# Substitutions in a minibinder directed at the Veg protein

The target was the Veg protein from Bacillota: MEKLKTIATIKRDIEDHVGQKVTLKANGGRKKILVNNGVIESTYPSIFVVRLETDTQRTVTYSYSDVLTKTVQLYFAV

The starting binder was a 69-residue minibinder: KSKREIFPRMADNFIMKARFKSEKEIREMFRAQKRKFKRLGLEEYLEEFKRILRGFKGDSEEMEEVLRD

Structure prediction before any mutation:
Amino acid sequence: MEKLKTIATIKRDIEDHVGQKVTLKANGGRKKILVNNGVIESTYPSIFVVRLETDTQRTVTYSYSDVLTKTVQLYFAV
Amino acid sequence: KSKREIFPRMADNFIMKARFKSEKEIREMFRAQKRKFKRLGLEEYLEEFKRILRGFKGDSEEMEEVLRD
Repeated sequence: MEKLKTIATIKRDIEDHVGQKVTLKANGGRKKILVNNGVIESTYPSIFVVRLETDTQRTVTYSYSDVLTKTVQLYFAV
Repeated sequence: KSKREIFPRMADNFIMKARFKSEKEIREMFRAQKRKFKRLGLEEYLEEFKRILRGFKGDSEEMEEVLRD
């Protein structure tokens, strides 16, 4: 994993994985880590949407800055 | 610019702006945005817009209140 992270590189990574499975880890400090599996459904200039596998009626919306700050962490399938 | 190109920018701008607004301000913004969708012929995107908002900040109770109106 490269050490240089920018909004542009994060956005490119996510755009390249549209339609692919992703694991989301919401890291809100020391309370708890919420892990969700989903699929990158759509991307927008500053935000992206993931459709959850556990409940396909649900999507979650995060910004690329949320990824930069590790408010949410994304892990793509190998 | 097509509707497919306009809608993503509108949704994106709304969400990024909403990050720094109070609940009352977001409700007002949402009402205005719905009217704008109607005027621009983007009503077919309203469901997608609501899904984006509902999922904003991980499906919070605050966003459900906003979307009720």

The site comprised a target loop (Y44, P45, S46), strand residues including I47 and T61, and a helical segment bearing S65. From binder helix 1, D12 hydrogen-bonded to target S46 and I47, I15 and M16 rested against I47 and S46 respectively, and R19 hydrogen-bonded to S65. From helix 3, E48 and I52 met target Y44, while the backbones of I52 and G55 bonded to target T61.

All structures and binding outcomes described here were computed rather than measured. Each mutant was compared with the parent sequence, the best design at that point, and replaced it only when predicted to bind better.

## D12I+F56Y

With D12I+F56Y in place, the binder was predicted to bind far more loosely. D12 had hydrogen-bonded to target S46 and I47, whereas F56 in helix 3 only grazed target T61. The mutant could not be placed reliably. Isoleucine cannot supply side-chain hydrogen bonds, a plausible cause, although neither substitution was tested alone.

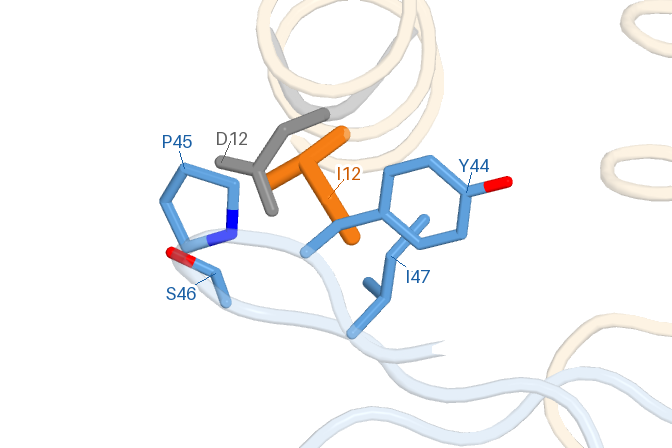
D12I overlaid on the parent's pose near target Y44, P45, S46 and I47, with the old side chain gray, the new one orange and target residues blue. These views use one predicted model apiece and draw its polar contacts as dashes; only those that persist from model to model count as bonds in the text.

## A11R+F56G

The computed outcome of A11R+F56G was a large loss of binding. A11 in helix 1 had no stable target contact and F56 very little, yet no dependable complex emerged. Arginine may have crowded its neighbours, or glycine may have loosened helix 3.

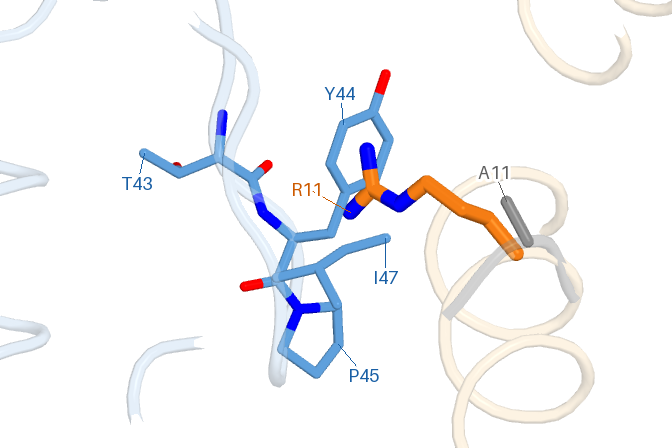
A11R overlaid on the parent's pose near target T43, Y44, P45 and I47.

## F7H+G58Q

Applied to the parent sequence, F7H+G58Q was predicted to disfavor binding. In helix 1, H7 lost the marginal contact of F7 with target Y44. Loop residue 58, previously unengaged, now lay against target V60 and hydrogen-bonded to Y62, and binder F56 settled against target T61. Losing the hydrophobic phenylalanine perhaps outweighed these additions.

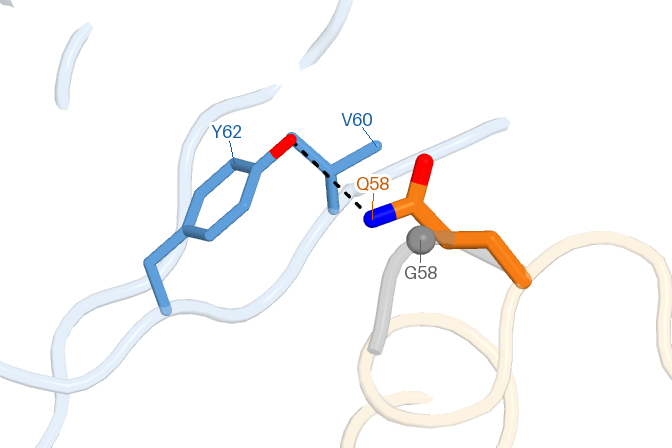
G58Q beside target V60 and Y62.

## A11G

After A11G, the binder was expected to bind far more loosely. Its placement became uncertain, which the contacts did not explain, since A11 had no persistent partner on the target. Alanine favors helices and fits tight spaces, so a structural role would suit both this result and that of A11R+F56G.

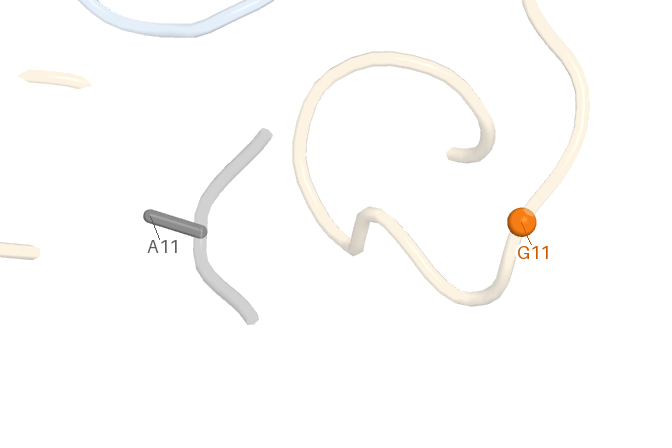
A11G overlaid on the parent's pose, with no target residue near enough to draw.

## G55I+D59E

The G55I+D59E mutant, modelled with the target, was seemingly a weaker binder. G55 had shared a backbone hydrogen bond with target T61, and loop residue D59 a salt bridge with target R58. The mutant had no reliable binding mode, possibly because branched isoleucine obstructed the close approach of the backbones.

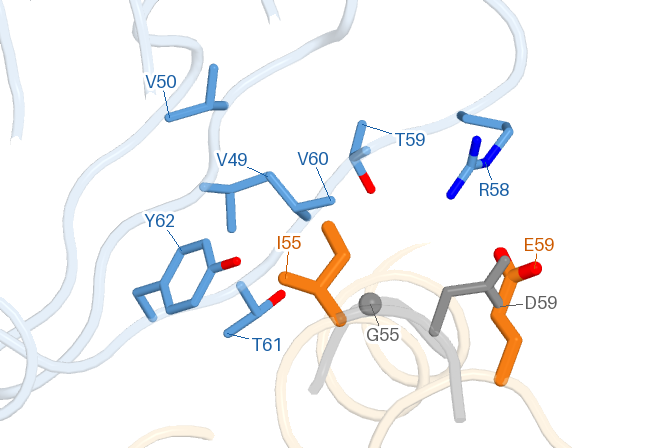
G55I+D59E overlaid on the parent's pose near target R58, T59, V60 and T61.

## R51S+I52K

Once R51S+I52K was introduced, predicted binding was far looser. In helix 3, binder R51 had stood near the like-charged target R51, and I52 against target Y44 and T61. Serine should have relieved that repulsion, but no trustworthy complex formed, perhaps because lysine brought charge into a hydrophobic contact.

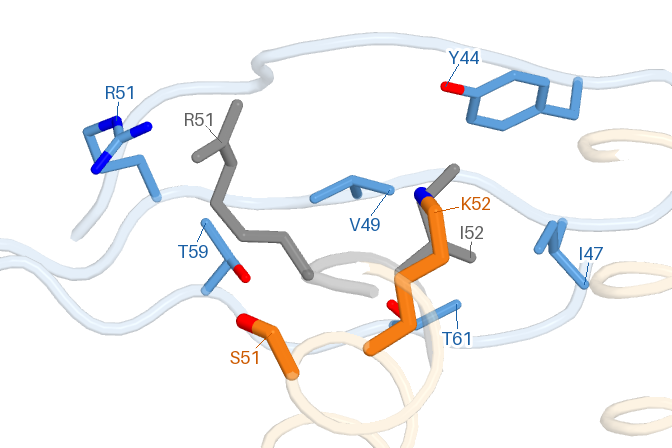
R51S+I52K near target Y44, I47, R51 and T61.

## G55S+F56Y

The predicted outcome of G55S+F56Y was a loss of binding. S55 kept the backbone bond to target T61, added another hydrogen bond to it and touched V60, while Y56 lay against target T61 and Y62. Binder F7 gained packing with target Y44, and binder K57 a backbone bond with T61. However, I52 lost its bond to T61, suggesting an unfavorable shift of helix 3.

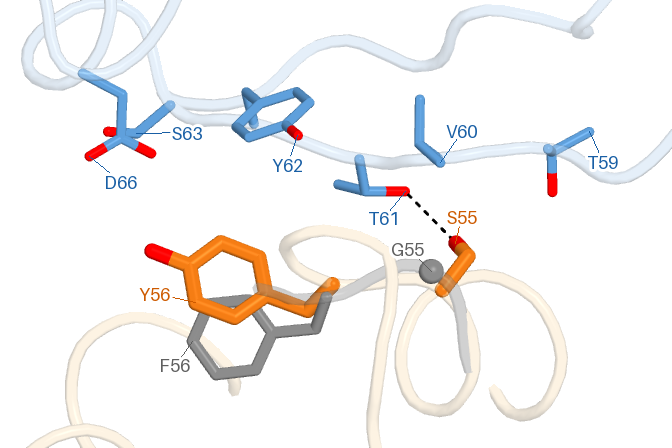
G55S+F56Y near target V60, T61 and Y62.

## R19L+I52A

In the parent sequence, R19L+I52A strongly disfavored computed binding, and the binder's position became uncertain. Leucine could not reproduce the hydrogen bond from R19 to target S65, and alanine offered little of the bulk that I52 had placed against target Y44 and T61. Either loss may have mattered.

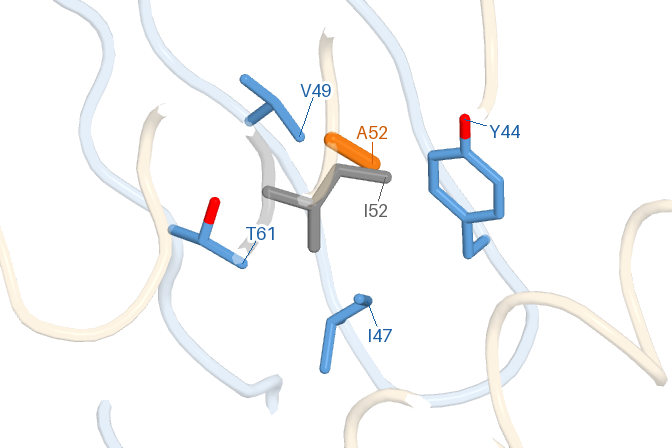
I52A near target Y44, I47, V49 and T61.

## D12G+E48M

After D12G+E48M, much looser binding was predicted, with no well-defined complex. Glycine removed the side chain that had held target P45, S46 and I47, and methionine replaced the carboxylate bonded to target Y44. Both helices thus presumably lost polar anchors on the same target loop.

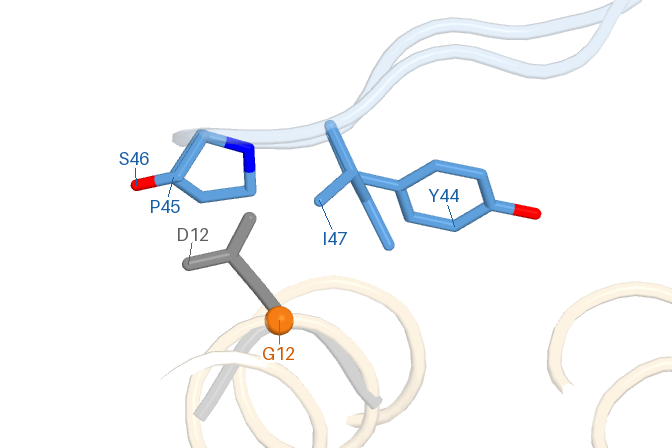
D12G overlaid on the parent's pose near target Y44, P45, S46 and I47.

## P8E

Modelled in complex, the P8E mutant appeared to be a stronger binder, and it became the parent sequence. P8 in helix 1 had only brushed target Y44 and P45, whereas E8 packed against Y44, and binder F56 now rested on target T61. Glutamate's longer side chain probably reached the ring better, and removing proline may also have steadied the helix.

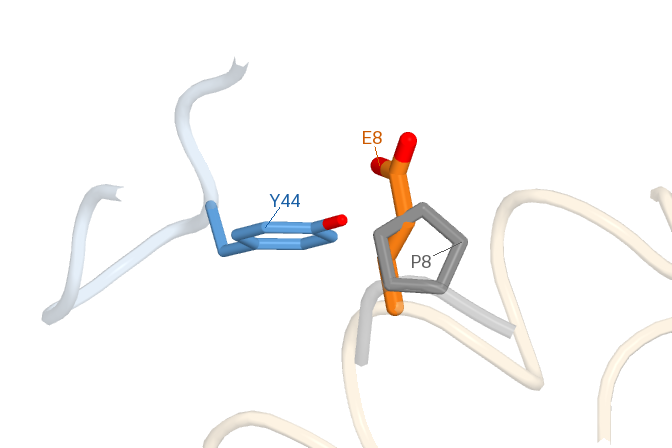
P8E beside target Y44.

## D59E

With D59E in place, the binder was predicted to bind more loosely. In this parent sequence D59 had no stable contact, while E59 packed against target R58 and formed a salt bridge with it. Binder M16 gained target S63, but F56 lost its packing with target T61. An exposed salt bridge may have been too weak to pay for that rearrangement.

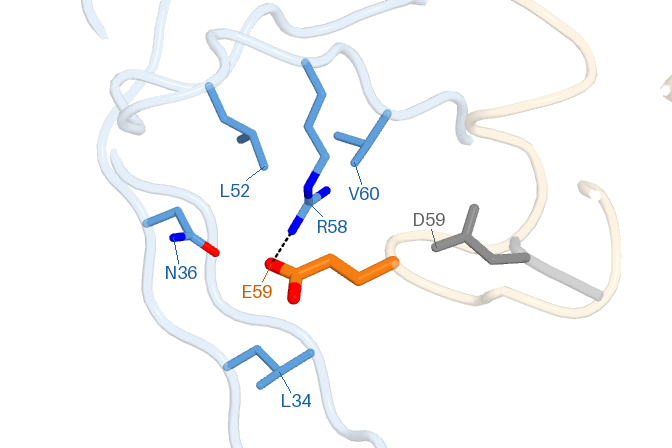
D59E near target R58 and V60, with the parent overlaid on the mutant's pose.

## R4L+F7Q

The modelled outcome of R4L+F7Q was a large loss of binding. Both helix 1 positions lost their faint contact with target Y44, and binder F56 ceased to pack against target T61. These modest changes scarcely explained the effect, although F7, also replaced in F7H+G58Q, may have supported the binder's fold.

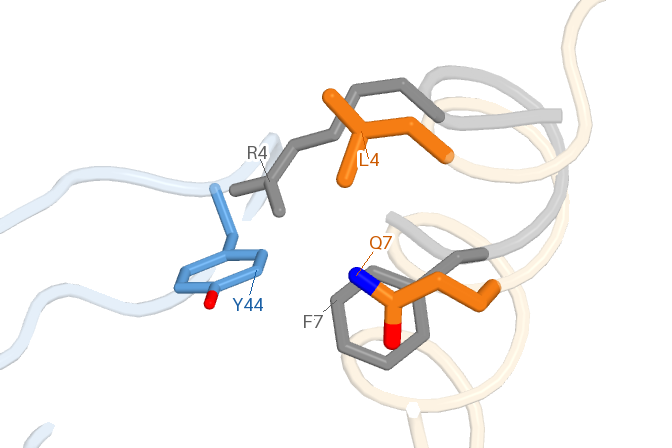
R4L+F7Q beside target Y44.

## I52M+G55Q

Applied to the parent sequence, I52M+G55Q strongly disfavored predicted binding. I52 had covered target Y44, and both positions had bonded through their backbones to target T61. The mutant found no convincing placement, conceivably because glutamine needed room that glycine had not.

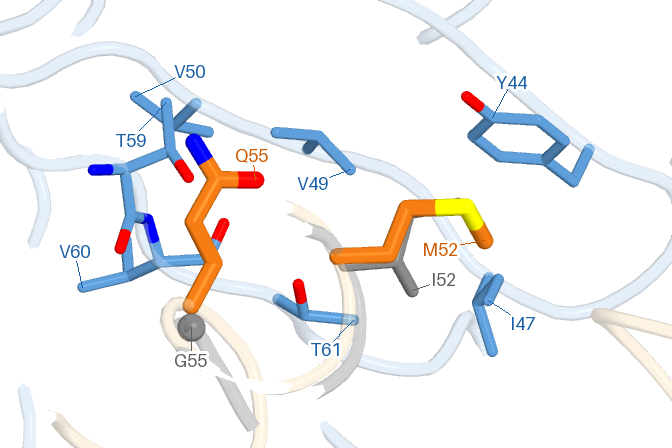
I52M+G55Q overlaid on the parent's pose near target Y44, I47, V60 and T61.

## M16G+G55Q

After M16G+G55Q, the binder was expected to bind much more weakly, and its orientation was unresolved. Glycine removed the packing of M16 against target S46 and may have softened helix 1, while Q55 again put bulk where the backbone had met target T61.

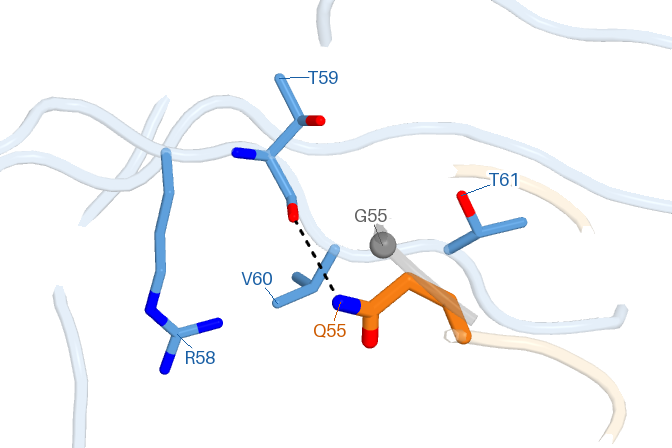
G55Q near target R58, T59, V60 and T61.

## R19A+G55H

The modelled R19A+G55H mutant seemed a far weaker binder and could not be positioned with confidence. In this parent sequence R19 had both hydrogen-bonded to target S65 and formed a salt bridge with D66, neither possible for alanine's side chain. The histidine ring probably also hindered the approach to target T61.

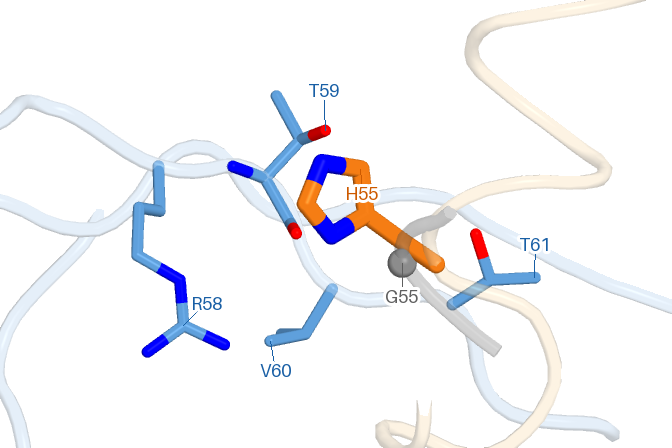
G55H near target R58, T59, V60 and T61.

## I52L+F56R

Once I52L+F56R was introduced, predicted binding tightened, and both substitutions were carried forward. L52 retained the packing with target Y44 and the backbone bond to T61 while also reaching I47, and binder M16 gained target S63. R56 only skimmed T61, where F56 had packed. A better fit of leucine's differently branched side chain was plausible, but its contribution was not isolated.

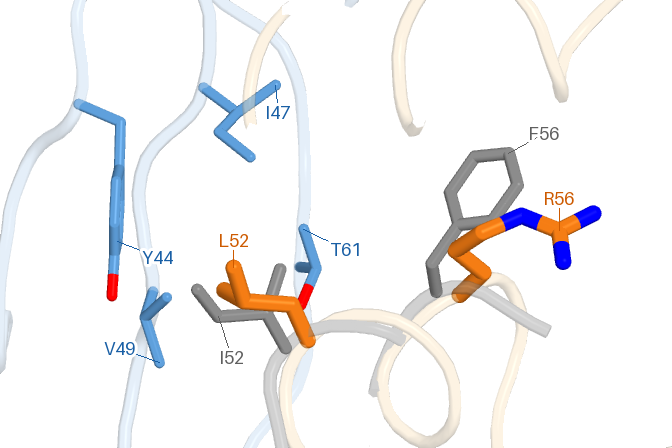
I52L+F56R near target Y44, I47, V49 and T61.

## E8L

The computed outcome of E8L was a loss of binding. Both side chains lay against target Y44, so the contacts offered no explanation. Leucine also suits helices, which suggested that glutamate contributed more than the removal of proline, perhaps by tolerating partial exposure to water.

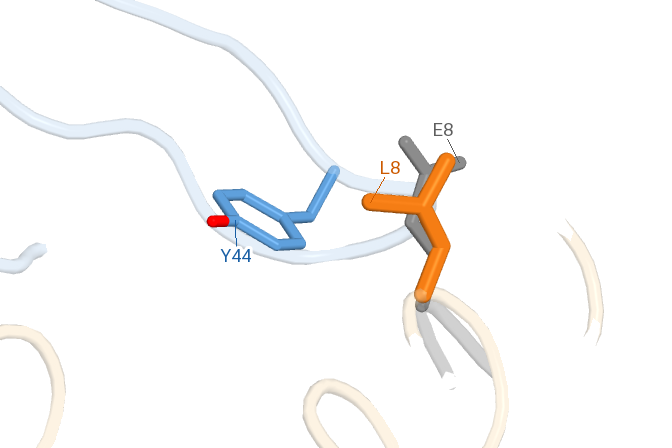
E8L beside target Y44.

## D12S+R19K

Applied to the parent sequence, D12S+R19K was predicted to favor binding, and both substitutions were kept. S12 preserved packing with target P45 and hydrogen bonds to S46 and its backbone, but gave up packing with S46 and the bond to I47. K19 kept the salt bridge to target D66 without the bond to S65. Fewer contacts did not explain the gain, though serine may have been cheaper to bury than charged aspartate.

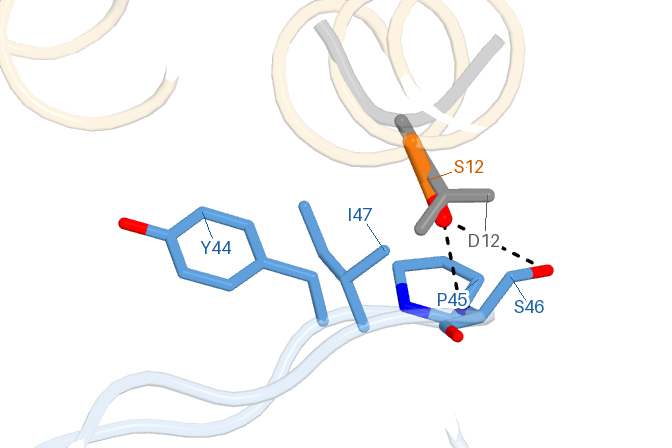
D12S near target Y44, P45, S46 and I47.

## P8E+D12S+R19K+I52L+F56R

The best design, predicted to bind far better than the starting binder through a confidently modelled interface, was: KSKREIFERMASNFIMKAKFKSEKEIREMFRAQKRKFKRLGLEEYLEEFKRLLRGRKGDSEEMEEVLRD

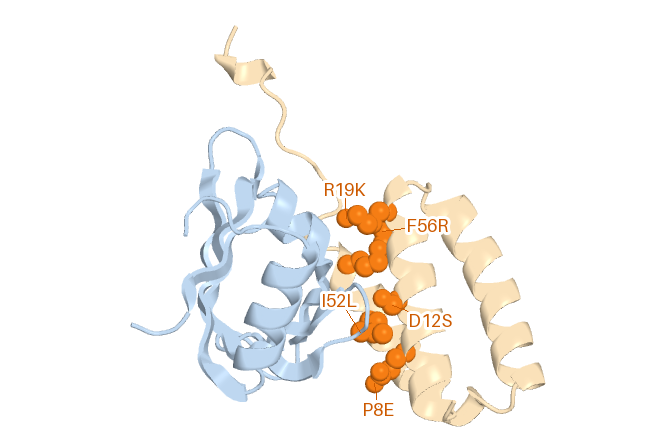
The final complex, with the target pale blue, the binder pale orange and side chains differing from the start as orange spheres.

Along binder helix 1, the predictions favored glutamate over proline or leucine at position 8, against target Y44, and a short hydrogen-bonding side chain at 12, facing target S46. Hydrophobic I15 and M16 covered target I47, S46 and S63, and a positive charge at 19 paired with target D66.

Along helix 3, they favored leucine at 52, against target Y44 and I47, and glycine at 55, beside the backbone of target T61. Binder E48 hydrogen-bonded to target Y44, and binder R51 formed a salt bridge with target E41 despite remaining near target R51. Most of these preferences were inferred from paired substitutions, and I15 was never varied.

The predictions argued against replacing binder F7 or A11, despite their minimal target contact, and against nonpolar residues at 12 or 19. Every mutant with a side chain at 55 also fared worse. Extra contacts from binder positions 58 and 59 brought no net benefit, so the favored designs were those that preserved the backbone bonds to target T61 while refining the fit around target Y44 to I47.